A lysine on a helix of the BRCT domain of Dictyostelium discoideum DNA ligase 3 marked the site, pairing with acidic side chains from both VH and VL of a designed antibody Fv. All structures and effects on binding here were computed from a model's view of the interface, and none was measured.

Target sequence: PSLPIFEDVNAVIDSKTIDQVDVKRLINSIKTMGGRVSDKWQQVGIGKTTHLICNGMSDLYLHVDRLGGTIVLPNWVDQCFGSDKLLPLHEDYI

Starting design: VH: QVQLQQWGAGLLKPSETLSLTCAVYGGSYRSAYVSWIRQPPGKGLEWIGEITYSGSTYYNPSLKSRVTMSVDTSKNQFSLKVSSVTAADTAVYFCARDSLYNDEEDVWGKGTTVTVSS VL: QSVLTQPPSASGTPGQRVSISCSGSSSNIGRYNVWWYQQLPGTAPKLLIFDNNKRPSGVPDRFSGSKSGTSASLAISGLRSEDEADYYCAAWDLSTNIDVFGTGTKVTVL

Folding the sequences together gives this model.
Amino acid sequence: PSLPIFEDVNAVIDSKTIDQVDVKRLINSIKTMGGRVSDKWQQVGIGKTTHLICNGMSDLYLHVDRLGGTIVLPNWVDQCFGSDKLLPLHEDYI
Amino acid sequence: QVQLQQWGAGLLKPSETLSLTCAVYGGSYRSAYVSWIRQPPGKGLEWIGEITYSGSTYYNPSLKSRVTMSVDTSKNQFSLKVSSVTAADTAVYFCARDSLYNDEEDVWGKGTTVTVSS
Amino acid sequence: QSVLTQPPSASGTPGQRVSISCSGSSSNIGRYNVWWYQQLPGTAPKLLIFDNNKRPSGVPDRFSGSKSGTSASLAISGLRSEDEADYYCAAWDLSTNIDVFGTGTKVTVL
Repeated sequence: PSLPIFEDVNAVIDSKTIDQVDVKRLINSIKTMGGRVSDKWQQVGIGKTTHLICNGMSDLYLHVDRLGGTIVLPNWVDQCFGSDKLLPLHEDYI
Repeated sequence: QVQLQQWGAGLLKPSETLSLTCAVYGGSYRSAYVSWIRQPPGKGLEWIGEITYSGSTYYNPSLKSRVTMSVDTSKNQFSLKVSSVTAADTAVYFCARDSLYNDEEDVWGKGTTVTVSS
Repeated sequence: QSVLTQPPSASGTPGQRVSISCSGSSSNIGRYNVWWYQQLPGTAPKLLIFDNNKRPSGVPDRFSGSKSGTSASLAISGLRSEDEADYYCAAWDLSTNIDVFGTGTKVTVL
């Protein structure tokens, strides 16, 4: 493939449910795969965010879920990174 | 526009505690790390540790036993303490704002020279 | 403790191209993106290259970066006297969970 696997990914990481060291690792993984990381969920427009990385219930989780946004576990990022492939969102990743 | 101002004691005797402060102005600092980096005279850069606005810290394992970082959120001030200093701690100490989201907002303070006398 | 290895010096005449290597390991450069900093004499480091090959606003296009395997390279084309500085690579290191810096390269313009 000629494009980075996360080229169309603009992730928000829920630091309330994810330890600081893990947040740092996830950011580095996402960026290395060609993705972006944003500090706020943005549902529409330029800068639209595509995935909330979250490891539990939080106000941010509820906000994004209410908007119909895609919410995934950190394991999805880790497995995509380890395999160098954009993995489908199976139940183990949501 | 992000700006960092730093200050603290510059001349110390062995065994004293180094104490530096970094104030962060502008930008979104709630989602950023403040890192401390030092550079001994004529040598390279050494990462000391990082702290978030919420107070979470992670330190270089080689320095961990002597390093403490803290934040005063009411003043947007981040502090570094290094206990039991020796001549090996003589360096220019920088604070840097590491934006988790936009590397172009990676801004460094001007540095504070710390000298530990013999 | 992990460190990224750079040549201690590099030199060129105005207009020439200078390249600086940065050698790491599978726990840092071989896995994650690389940054480069320029440090002019007496000043704080300034971000020069991020995400291996991207330039912040205001950095001229004669600075370029690349990465292959566990090594990265910074190139300065059209060398100018104001490019005389120390240059550091940096990367996050999984084995220690810290940012690690290169040993630094002093570029001299002859």

Numbering runs sequentially along each chain rather than by an antibody scheme. Binder residues carry VH or VL, and all others belong to the target. Each step was made on and compared with the baseline, the best design up to that point.

Step 1 was VL p.Trp92Gln, and its predicted effect was strongly unfavorable for binding. The CDR-L3 tryptophan had rested against Lys24, Arg25 and Asn28 on the target helix, and with glutamine the complex could not be modelled confidently. The broad ring probably covered the aliphatic stems of those side chains in a way that a small, flexible amide could not.

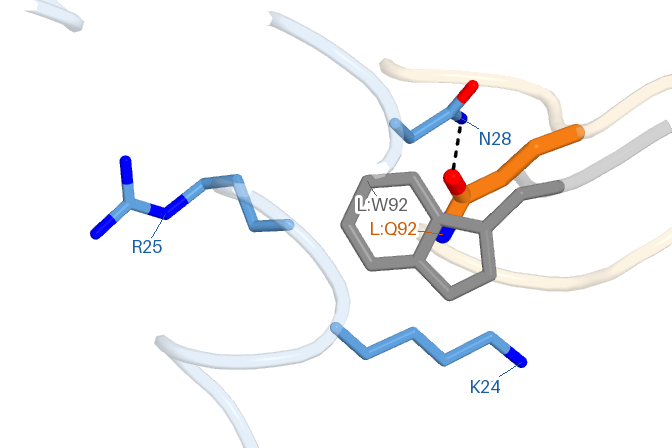
VL p.Trp92Gln, with the old side chain in gray, the new one in orange, and target Lys24, Arg25 and Asn28 in blue. These views use one predicted model apiece and draw its polar contacts as dashes; a bond that most other predictions lack is treated as absent in the text.

After step 2, VH p.Tyr101Glu + VL p.Asn97Asp, predicted binding was far worse than the baseline's. The CDR-H3 tyrosine had lain along Val37, Ser38 and Asp39, and the CDR-L3 asparagine against Val21. No reliable pose emerged. New negative charge beside acidic Asp39 or nonpolar Val21 may have been costly, but the two changes could not be separated.

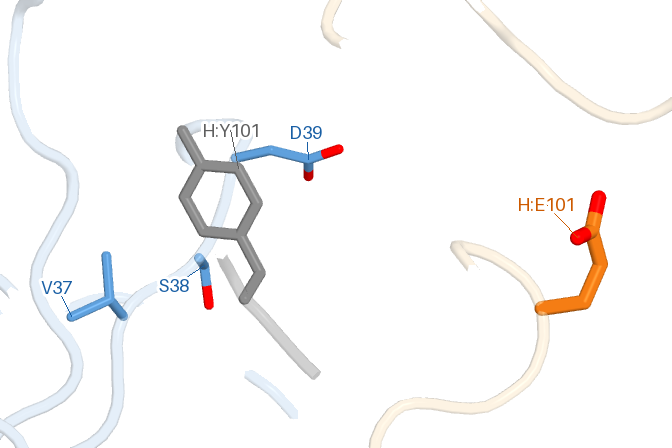
VH p.Tyr101Glu, laid onto the earlier design's pose, with target Val37, Ser38 and Asp39.

With VH p.Leu100Phe + VL p.Asp99Tyr in step 3, the Fv was expected to bind less strongly. The CDR-H3 leucine had packed against Ile27, whereas phenylalanine only grazed Ile27 and Lys31. In CDR-L3, tyrosine traded the aspartate's salt bridge with Lys24 for packing on that lysine and a hydrogen bond to Asn28, while VL Trp92 lost touch with Arg25. Either the missing charge pair or the looser packing could have been responsible.

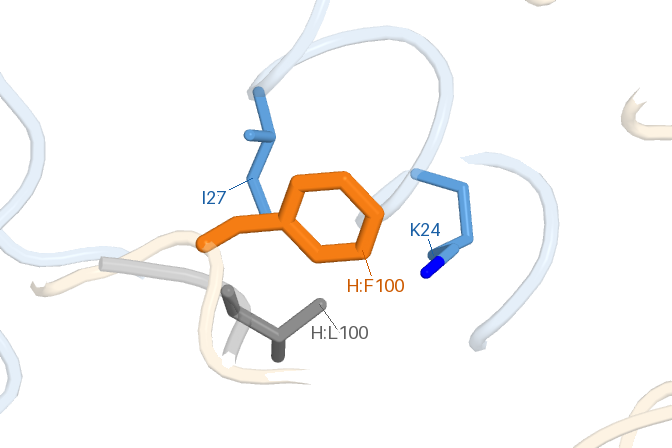
VH p.Leu100Phe with target Lys24 and Ile27.

Step 4, VH p.Asp98Trp, was predicted to compromise binding severely. This CDR-H3 aspartate had only brushed Lys24, yet the variant had no dependable pose. So light a contact did not explain the loss, though the acid may have complemented the lysine at a distance, or tryptophan may have crowded the loop.

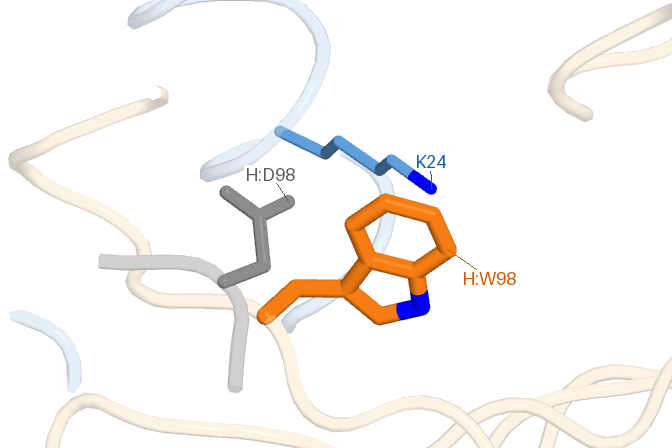
VH p.Asp98Trp with target Lys24.

Step 5 combined VH p.Asp103Tyr + VL p.Trp92Gln, and the computed effect was highly unfavorable. It removed the CDR-H3 acid that paired with Lys31 and the ring that covered Lys24, Arg25 and Asn28, leaving the binding mode uncertain. Because the VL change had caused a large loss alone, this said little about VH Asp103.

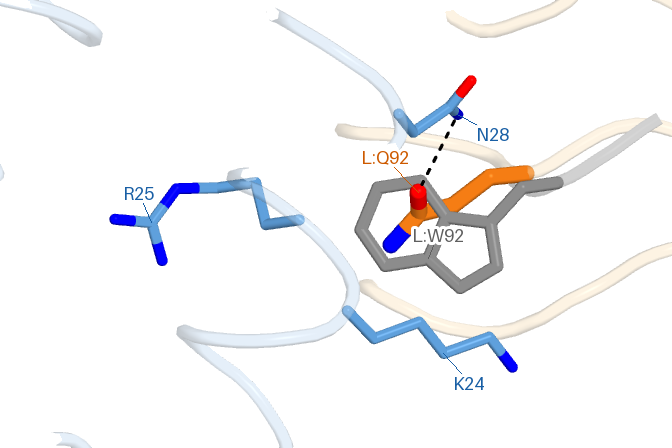
VL p.Trp92Gln with target Lys24, Arg25 and Asn28.

Modelled binding after step 6, VL p.Tyr32Arg, fell far below the baseline's. The CDR-L1 tyrosine had leaned on Asn28 and Phe81, and the arginine variant could not be placed with confidence. Losing an aromatic partner for Phe81 was a likely cause, perhaps compounded by positive charge near an already basic helix.

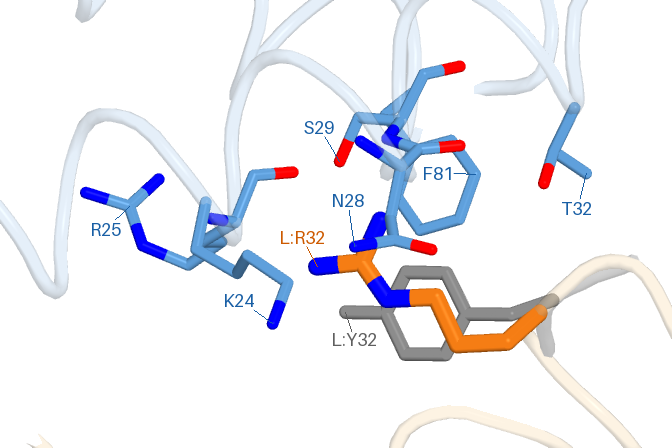
VL p.Tyr32Arg, laid onto the earlier design's pose, with target Arg25, Asn28, Thr32 and Phe81 among the residues drawn.

Given VL p.Tyr32Glu in step 7, the Fv was predicted to bind much less strongly. The same ring was removed from Asn28 and Phe81, again without a trustworthy pose. Since opposite charges both fared badly, the missing ring seemed to matter more than the sign of the charge.

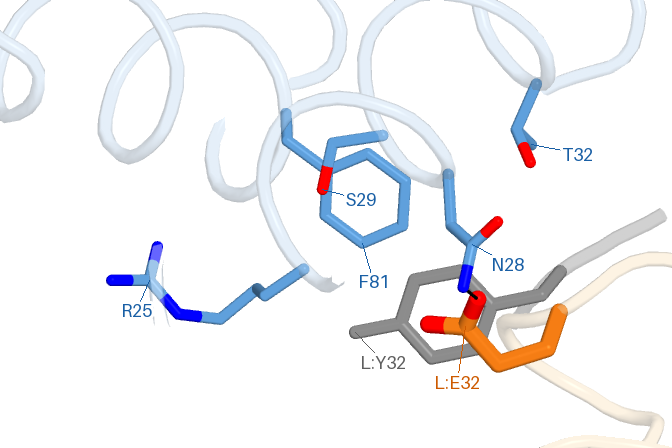
VL p.Tyr32Glu with target Arg25, Asn28, Ser29, Thr32 and Phe81.

In step 8, VL p.Asp99Trp was expected to impair binding greatly. It put a bulky, uncharged ring where the salt bridge to Lys24 had been, and no convincing complex resulted. The change probably both deprived the lysine of a counter-charge and crowded its surroundings.

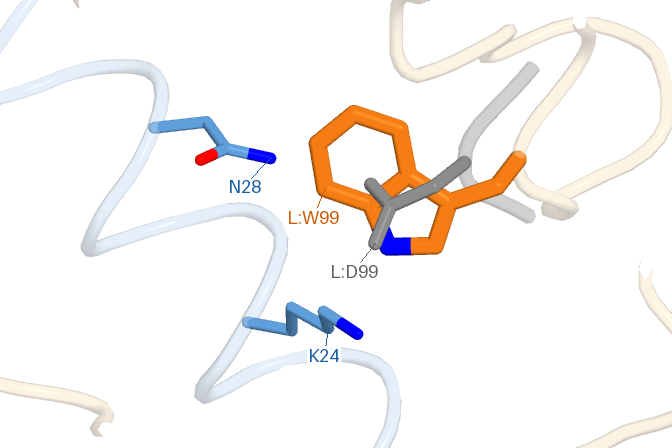
VL p.Asp99Trp with target Lys24 and Asn28.

Step 9 was VL p.Asp99Glu, with an unfavorable predicted effect. Glutamate kept the charge but lost the salt bridge to Lys24 and held no consistent target contact. New packing of VH Tyr58 on Gln20 did not compensate. The extra methylene apparently carried the carboxylate out of position, suggesting that reach mattered as well as charge.

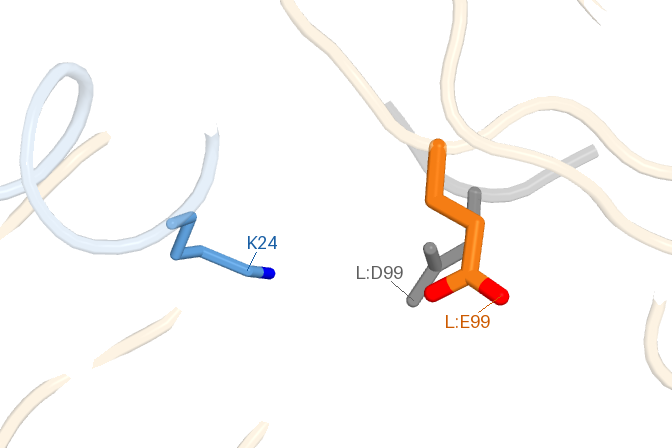
VL p.Asp99Glu with target Lys24.

After step 10, VH p.Arg30Ser, predicted binding was better than the baseline's, and this variant replaced the starting design as the baseline. Neither residue at this CDR-H1 position touched the target steadily at this stage, so the contacts did not explain the gain. Shedding a positive charge may have eased the approach to a site rich in lysine and arginine.

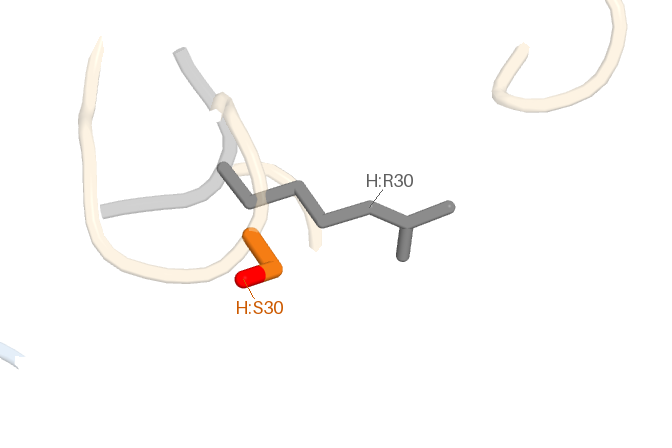
VH p.Arg30Ser, with no target residue close enough to be drawn.

Carrying VL p.Asp99Phe in step 11, the Fv was expected to bind far more weakly. The acid that had paired with Lys24 was gone, and the pose was unresolved. Phenylalanine offered neither a charge nor a hydrogen-bonding group. Tyrosine's bond to Asn28 might explain the milder loss in step 3, although that variant also differed elsewhere.

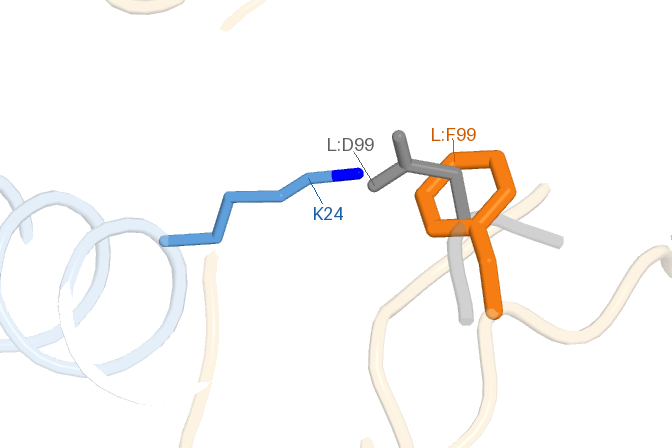
VL p.Asp99Phe with target Lys24.

Step 12, VH p.Ser99Asp + VL p.Asn33Leu, was predicted to improve binding, and both changes joined the baseline. VH position 99, in CDR-H3, had no stable target contact before or after. The CDR-L1 asparagine had made backbone hydrogen bonds with Lys31 and Thr32, and leucine instead packed against both, plausibly suiting the lysine's stem and the threonine's methyl group.

The pose also shifted. In CDR-H2, VH Thr57 gained a backbone hydrogen bond to Gln20, and VH Tyr58 settled against Gln20 and Lys24. VH Glu50 lost its hydrogen bond to Gln20 and its packing on Lys24, and VH Thr52 left Gln20. The gain could have come from the leucine, the added negative charge or the new seating.

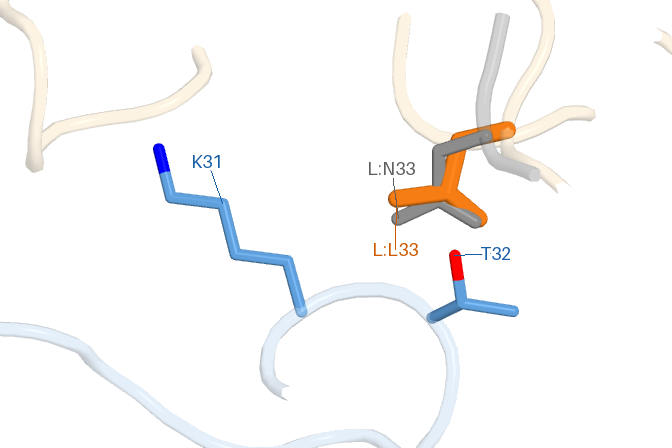
VL p.Asn33Leu with target Lys31 and Thr32.

Step 13 was VL p.Tyr32Gln, and its modelled effect was very unfavorable. Where tyrosine had packed against Asn28 and Phe81, glutamine merely skimmed them and Thr32. The Fv moved, giving up the Gln20 and Lys24 contacts just gained by VH Thr57 and VH Tyr58. Instead, VH Tyr58 met Val21, while VH Thr52 and VH Leu100 met Gln20. A neutral replacement had now fared poorly too, strengthening the case for the ring.

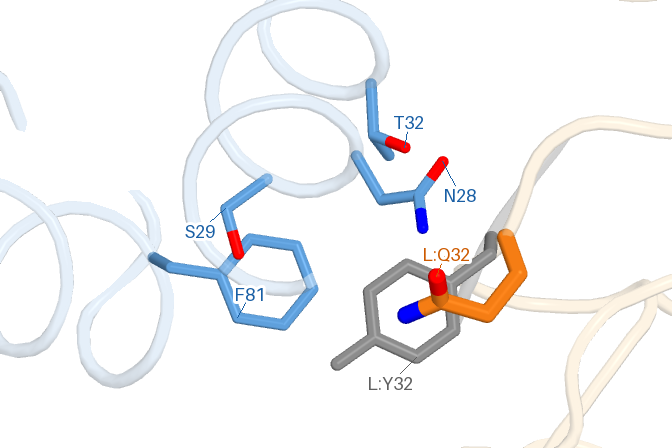
VL p.Tyr32Gln with target Asn28, Ser29, Thr32 and Phe81.

Computed binding after step 14, VH p.Tyr101Ser, was better than the baseline's, and the change was kept. By then the tyrosine only brushed Val37 and Ser38, and serine was similarly light along Arg36 to Asp39. Its neighbor VH Leu100, however, gained packing on Val37 and Asp39. Removing an underused ring probably let CDR-H3 lie closer to the strand, without the charge that glutamate had brought in step 2.

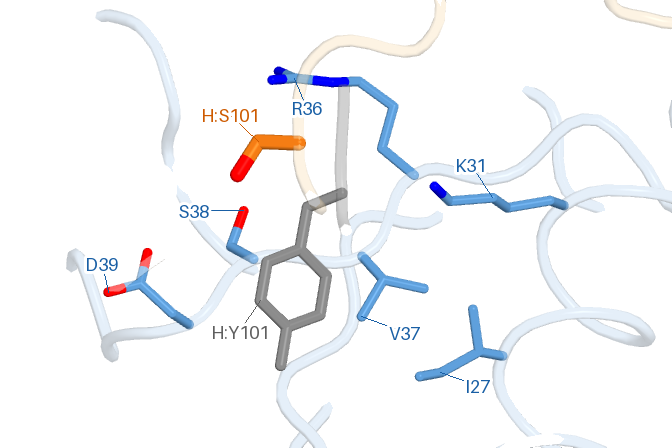
VH p.Tyr101Ser with target Ile27, Lys31, Arg36, Val37, Ser38 and Asp39.

With VH p.Tyr58His in step 15, the Fv was predicted to bind much less strongly. The CDR-H2 tyrosine had hydrogen-bonded to the Gln20 backbone and lain against Gln20 and Lys24, whereas histidine rested on Val21. VH Thr57 lost its bond to Gln20, and VH Leu100 lost its backbone bond to Lys31 and its packing on Val37. New hydrogen bonds from VH Glu50 to Gln20 and VL Arg31 to the Phe81 backbone, plus VL Asn97 packing on Val21, did not make up for this. Histidine was probably too short to do the tyrosine's work.

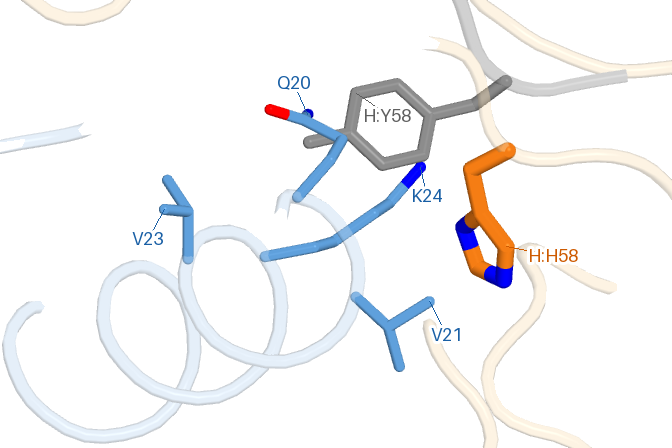
VH p.Tyr58His with target Gln20, Val21, Val23 and Lys24.

The best design overall came from step 14. It carried VH p.Arg30Ser + VH p.Ser99Asp + VH p.Tyr101Ser + VL p.Asn33Leu, had a confidently modelled interface, and was predicted to bind far better than the start.

Final design: VH: QVQLQQWGAGLLKPSETLSLTCAVYGGSYSSAYVSWIRQPPGKGLEWIGEITYSGSTYYNPSLKSRVTMSVDTSKNQFSLKVSSVTAADTAVYFCARDDLSNDEEDVWGKGTTVTVSS VL: QSVLTQPPSASGTPGQRVSISCSGSSSNIGRYLVWWYQQLPGTAPKLLIFDNNKRPSGVPDRFSGSKSGTSASLAISGLRSEDEADYYCAAWDLSTNIDVFGTGTKVTVL

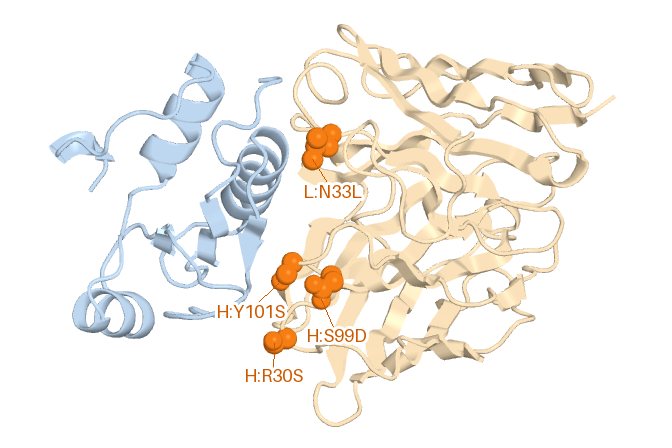
The whole final complex, with the target in pale blue, the binder in pale orange and side chains that differ from the start as orange spheres.

The predictions favored aromatic side chains along the target helix: VL Trp92 over Lys24, Arg25 and Asn28, VL Tyr32 against Asn28 and Phe81, and VH Tyr58 against Gln20 and Lys24. Acids faced the lysines, with VH Glu50 paired to Lys24 and VH Asp103 to Lys31, though neither was changed alone. Aspartate was also preferred at VH 98 and VL 99, although neither figured among the final contacts. Leucines supplied packing, from VH 100 onto Ile27, Val37 and Asp39 and from VL 33 onto Lys31 and Thr32. Small serines suited VH 101 and VH 30, the latter hydrogen-bonding to Asp39 in the final model. The predictions argued against trading the helix-facing rings for smaller polar or charged residues, and against lengthening the short acids near Lys24 or replacing them with bulky rings.